Interviewer: The target is a thioredoxin domain-containing protein from Paenibacillus: MHSKLDRIFRAKAGDRDELLQNYSVGDLFPSEPIVLEGEERFLFCFISLYCLDCVDLLPHLNKMSELFSGEFILFTDASHEENMEIADHFGYKFTLISCTKEELAMKYRVYLTPFIYVLDSNSVVIAAHNVQNEAELMRLLKSLSLLKPLTTAEAGGSS

The starting nanobody, numbered sequentially along its chain, is: EVQLQASGGGLVQAGGSLRLSCAASGRTPSLAMAAWFRQAPGKEREFVTAIYLRGGSTSYTDSVKGRFTISRDNAKNTVYLEMNSLKPEDTAVYYCATTNVYSEYFIPDEDGYNYWGQGTQVTVSS

Designer: All the structures and binding effects here are computed predictions rather than measurements.

Interviewer: What happens with R27Y and Y113I?

Designer: This mutant is predicted to impair binding. Tyrosine removes a positive charge near target K93 and rests against that lysine, while position 113 only grazes target M84 either way. The nanobody's CDR2 gains contacts, but its CDR3 residues V101 and I107 lose theirs with target L96 and H80, respectively. Those losses may outweigh the charge relief.

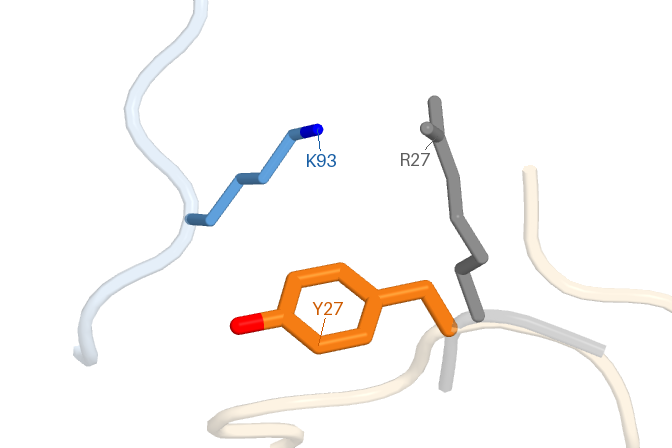
R27Y beside target K93, with the old binder laid onto the new pose; in close-ups, old side chains are gray, new ones orange and target residues blue. Dashes in these pictures mark polar contacts in a single prediction; the discussion ignores those that don't recur across predictions.

Interviewer: And Y102K with D111Y, both in CDR3?

Designer: They are predicted to destabilize the complex severely, leaving no reliable pose. The parent's Y102 lies against target P33 and I97 and hydrogen-bonds to L96, backbone to backbone. Lysine probably suits that nonpolar patch poorly, though the change at D111, which only brushes target M84, could contribute.

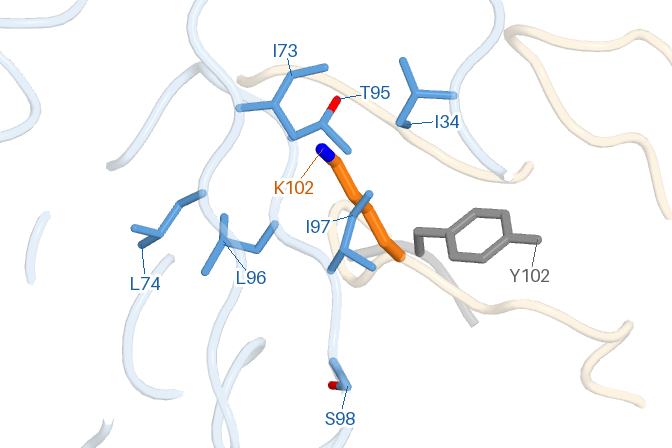
Y102K near target L96, I97 and S98, with the mutant laid onto the earlier design's pose.

Interviewer: What about S30A and R54N?

Designer: The pair is predicted to impair binding. Alanine keeps the main-chain bonds in CDR1 but lacks the hydroxyl that reaches the backbone of target K93. In CDR2, asparagine bonds to the backbone of target V35 but gives up arginine's salt bridge with target E71. Either loss could be responsible.

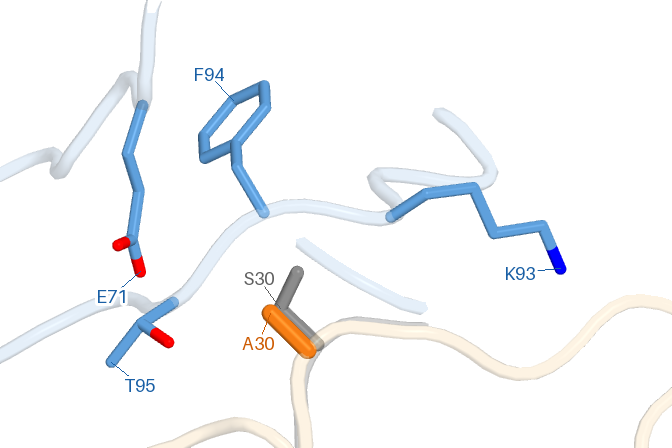
S30A with target E71, K93, F94 and T95.

Interviewer: Suppose R54N comes with V101S instead?

Designer: Then the mutant is predicted to impair binding sharply. The bridge to target E71 goes again, and so does valine's packing against target H80, N83, M84 and L96. Serine offers only a hydrogen bond to that histidine. The larger penalty suggests that position 101 needs nonpolar bulk.

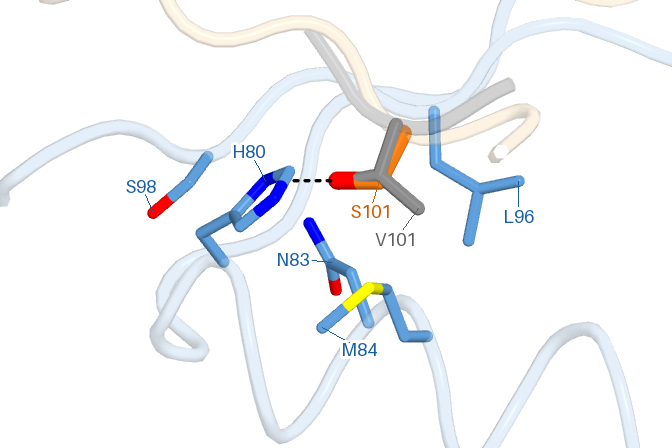
V101S among target H80, N83, M84 and L96.

Interviewer: How do Y52N and F106K fare?

Designer: They are predicted to improve binding, so this mutant becomes the parent. Neither aromatic residue has a steady target contact. N52 only skims target P33, but K106 lies along target H80 and forms a salt bridge with E81, a plausible source of the gain. The nanobody's R54 also adds hydrogen bonds to target V35 and T95, and its Y102 adds one to target S98.

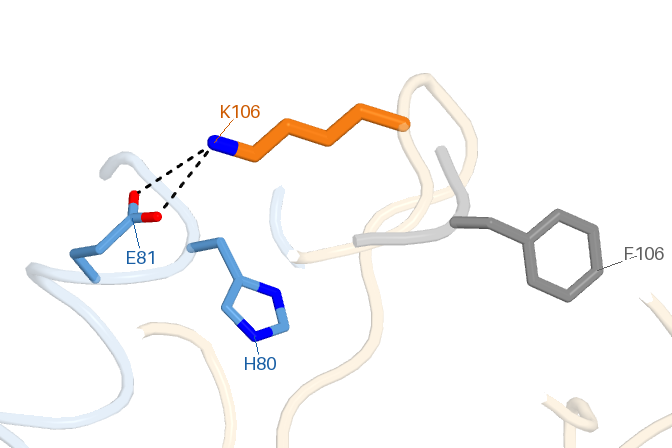
F106K beside target H80 and E81, with the old binder laid onto the new pose.

Interviewer: What do P29R and N100Q do?

Designer: Together they are predicted to stabilize the complex, and both carry forward. Position 29 trades proline's contact with target K93 for a salt bridge with target E39. Q100 keeps asparagine's hydrogen bonds to the backbone of target Y92, F94 and L96, while its extra methylene seems to let it nestle against A87 and L96. Either substitution could offset the hydrogen bonds lost at nanobody S30 and S103.

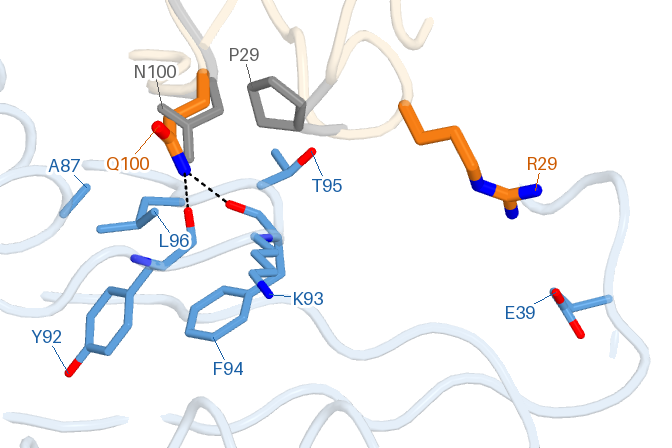
P29R and N100Q with target E39, A87, Y92, K93, F94 and L96.

Interviewer: How about E104Y with N114D?

Designer: That combination is predicted to destabilize the complex badly, and no dependable pose emerges. The parent's E104 sits near the like-charged target E103 but pairs with target K107, while its N114 touches target M84. A bulky ring at 104 or a charge beside the methionine could be the trouble.

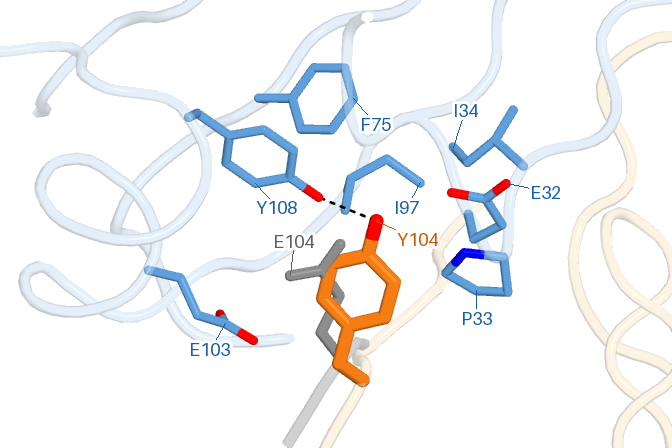
E104Y near target P33, I97, E103 and Y108.

Interviewer: And S103K with Y105E?

Designer: These are predicted to impair binding. Serine hydrogen-bonds to target H80, whereas lysine lies against target S98 instead. Tyrosine covers target S98, C99 and T100 and bonds to S98 and the H80 backbone, but glutamate makes no lasting contact. The new charges apparently find no partners.

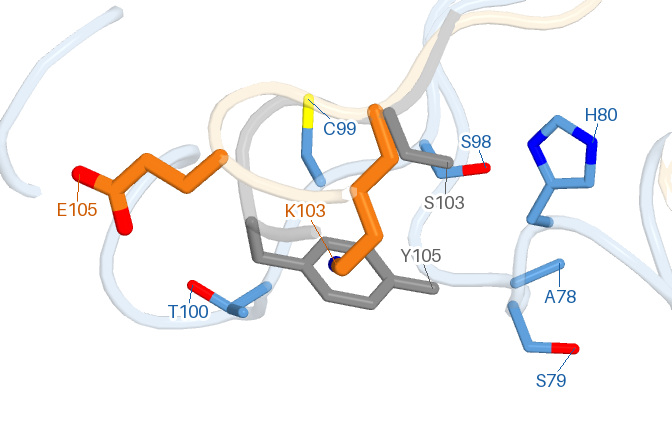
S103K and Y105E with target H80, S98, C99 and T100.

Interviewer: What comes of S30L and V101Q?

Designer: The mutant is predicted to impair binding greatly, with no trustworthy pose. Leucine enlarges a small residue lying against target F94, and glutamine puts a longer, polar chain where valine meets target H80, N83 and M84. Either might fit poorly.

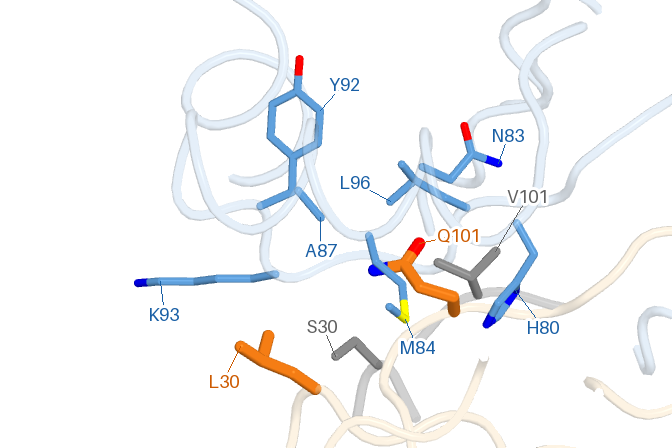
S30L and V101Q near target H80, N83, M84 and K93.

Interviewer: What if V101Q is paired with D111M?

Designer: It is again predicted to destabilize the complex severely, and the pose remains uncertain. The parent's D111 has only glancing contact with target E81 and M84, so suspicion falls on the shared glutamine. As with V101S, a polar group at 101 seems unwelcome.

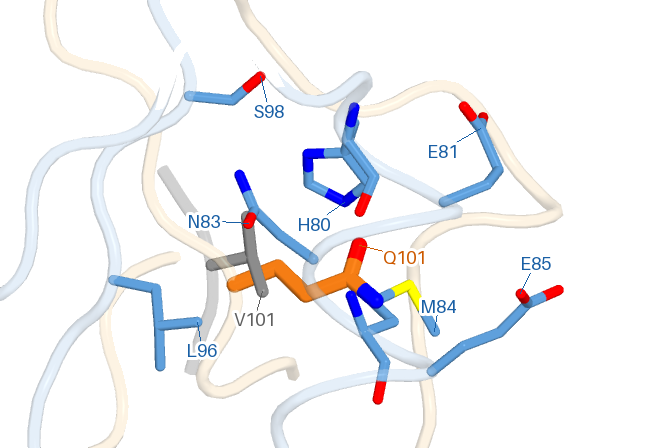
V101Q near target H80, N83, M84 and L96, with the mutant laid onto the earlier design's pose.

Interviewer: Where do S103L and G112N lead?

Designer: They are predicted to impair binding heavily. Leucine still touches target H80 but cannot make serine's hydrogen bond. Asparagine keeps glycine's backbone bond to that histidine and adds a side chain against it. Nanobody P108 loses the histidine too, and nanobody E104 loses its bridge to target K107. Crowding may be shifting the loop.

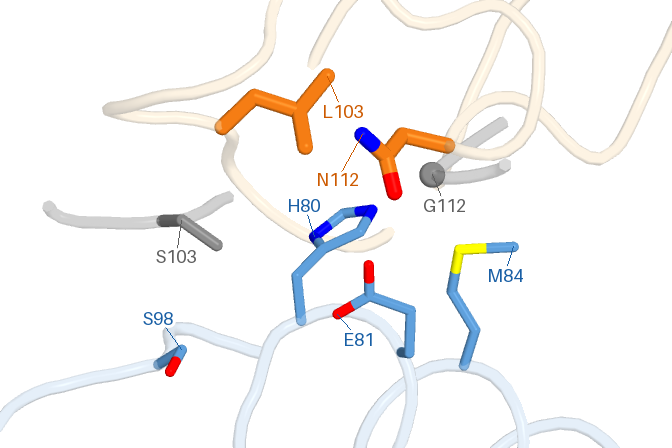
S103L and G112N around target H80, E81 and M84.

Interviewer: And S103T with Y105L?

Designer: This mutant is predicted to leave binding about the same, so the parent stays. Threonine touches target H80 without the hydrogen bond, and leucine loses all of tyrosine's steady contacts. The salt bridges to target E39 and K107 also go, while CDR1 and CDR2 gain contacts with target G91, K93 and P33. Those may compensate, but the lost interactions do not look essential.

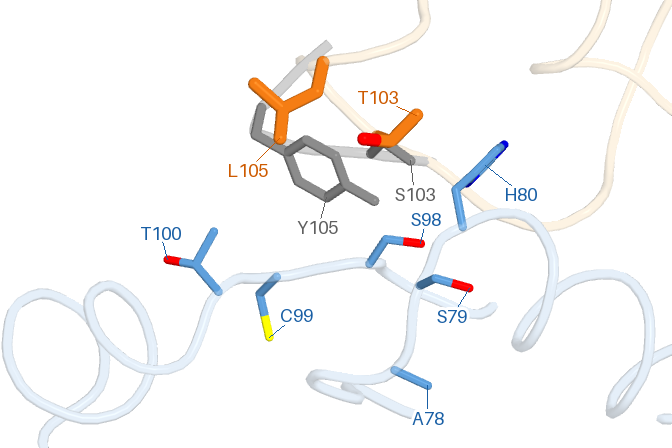
S103T and Y105L with target H80, S98, C99 and T100.

Interviewer: What is the effect of R29Y and E104W?

Designer: They are predicted to destabilize the complex markedly. Tyrosine exchanges the bridge to target E39 for contact with target K93. Tryptophan spreads across target E32, P33, E103 and K107 but cannot form a salt bridge, and nanobody Q100 loses contact with target A87. Since the previous mutant tolerates losing both bridges, bulk is a likelier culprit.

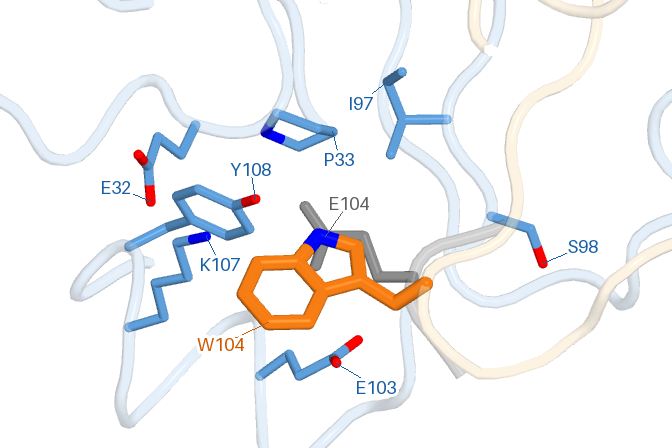
E104W among target E32, P33, E103 and K107.

Interviewer: What about M33L with E104S?

Designer: This pair is predicted to improve binding and gives us a new parent. In CDR1, position 33 goes from no steady contact to grazing target H80. S104 gives up the bridge to target K107, but replaces the likely repulsion from target E103 with a hydrogen bond. It also bonds to the backbone of target S98. The serine looks like the main contributor, though it is not tested alone.

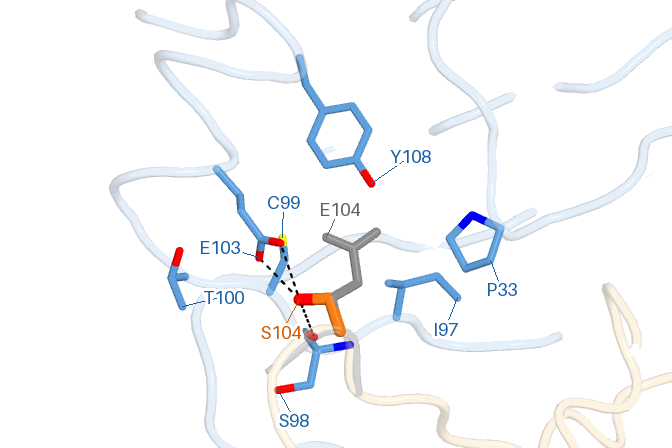
E104S beside target S98, T100 and E103.

Interviewer: How does the complex respond to Y102E and Y105S?

Designer: They are predicted to destabilize it substantially. E102 keeps the backbone bonds to target L96 and S98 and still touches I97, but loses P33. S105 merely brushes target E103, and nanobody R54 loses its hold on target I34, V35 and T95. Because tyrosine 105 can be replaced without net cost in an earlier mutant, I suspect the charge at 102, as with Y102K.

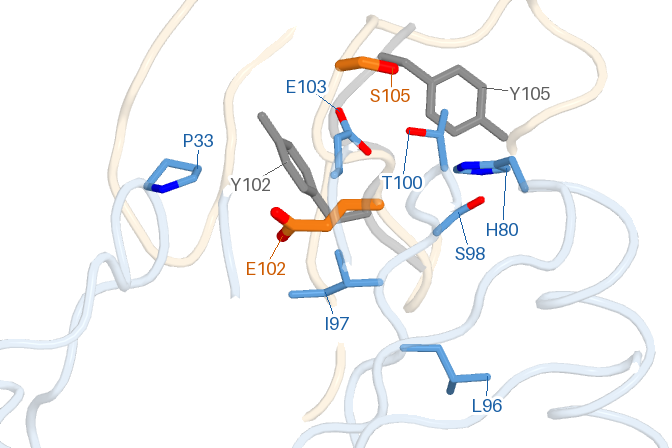
Y102E and Y105S with target P33, H80, I97, S98 and E103.

Interviewer: And Q100V with G112S?

Designer: The mutant is predicted to impair binding strongly. Valine keeps the main-chain bond to target L96 but has no amide for the backbone of Y92 and F94, and the packing against A87 and L96 disappears. S112 retains the bond to target H80, yet nanobody S104 loses its bonds to target S98. The missing amide is a likely cause, although a side chain at 112 may also disturb the loop.

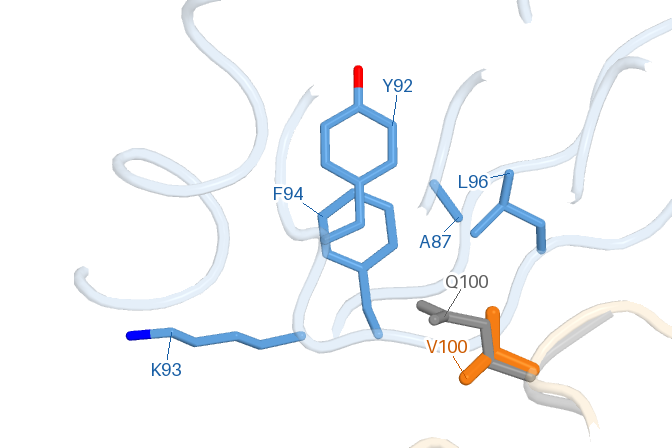
Q100V with target A87, Y92, F94 and L96.

Interviewer: What happens with S104Y and K106Y?

Designer: They are predicted to destabilize the complex. Y104 reaches target P33, I97 and Y108, but sacrifices serine's bonds to target S98 and E103. Y106 touches target H80 and turns the salt bridge with E81 into a hydrogen bond. Nanobody Y105 also loses some contacts. The added aromatic surface apparently cannot make up for these losses.

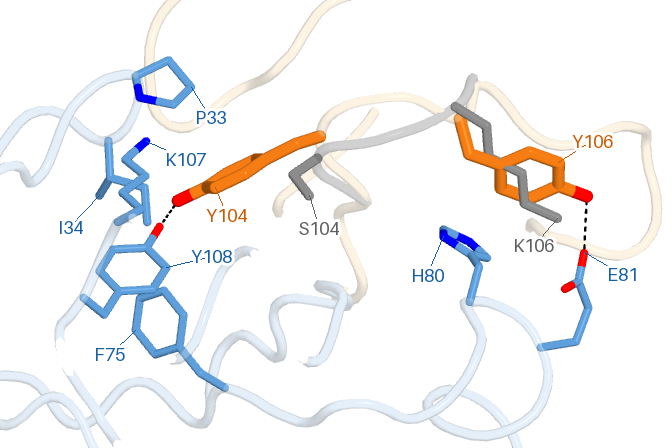
S104Y and K106Y with target P33, H80, E81 and Y108.

Interviewer: And R27K with N114S?

Designer: Binding is predicted to be essentially unchanged, so the parent is retained. Lysine still touches target K93, losing a hydrogen bond to target S159 but also the close approach of like charges. Serine loosens the contact with target M84. Both positions seem to tolerate modest changes.

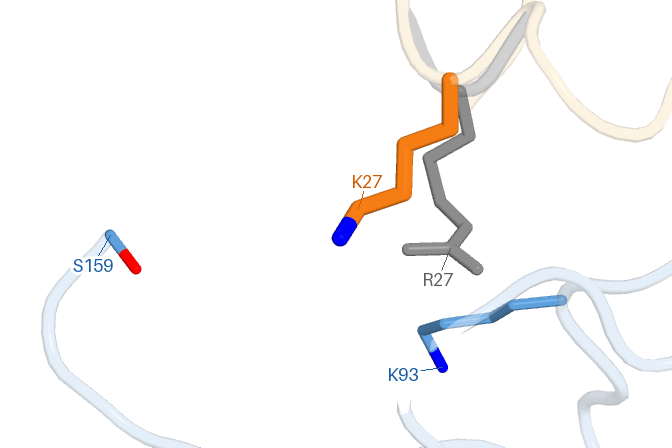
R27K with target K93 and S159.

Interviewer: Which design comes out best overall?

Designer: The one carrying P29R, M33L, Y52N, N100Q, E104S and F106K. Its substitutions are predicted to improve binding greatly over the start, and its interface is modelled with confidence. Its sequence is: EVQLQASGGGLVQAGGSLRLSCAASGRTRSLALAAWFRQAPGKEREFVTAINLRGGSTSYTDSVKGRFTISRDNAKNTVYLEMNSLKPEDTAVYYCATTQVYSSYKIPDEDGYNYWGQGTQVTVSS

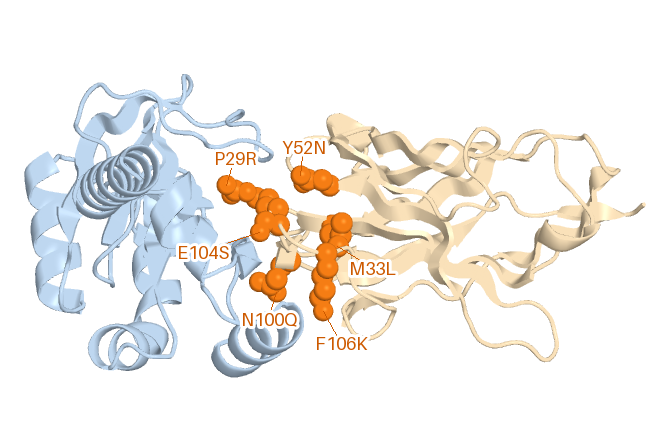
The whole final complex, with the target pale blue, the binder pale orange and side chains that differ from the start as orange spheres.

Interviewer: So what does this target want from a binder?

Designer: The predictions favor a CDR3 that pairs with the target's strand from L96 to S98 while covering its helix around H80 and M84. On the nanobody, that means glutamine at 100 to reach the target backbone, compact nonpolar valine at 101, and tyrosine at 102 over target P33 and I97. They also favor small hydroxyl side chains at 103 and 104, and glycine at 112.

Around that core, they favor serine at 30 and positive residues facing the target's glutamates: nanobody K106 with E81, R54 with E71 and, less critically, R29 with E39. Positions 27, 105 and 114 allow some variation.

The predictions disfavor polar residues at 101, charges at 102, long side chains at 103 and aromatic rings at 104, even when a ring adds contacts. Because the substitutions all come in pairs, each preference remains an inference, firmest where several mutants agree.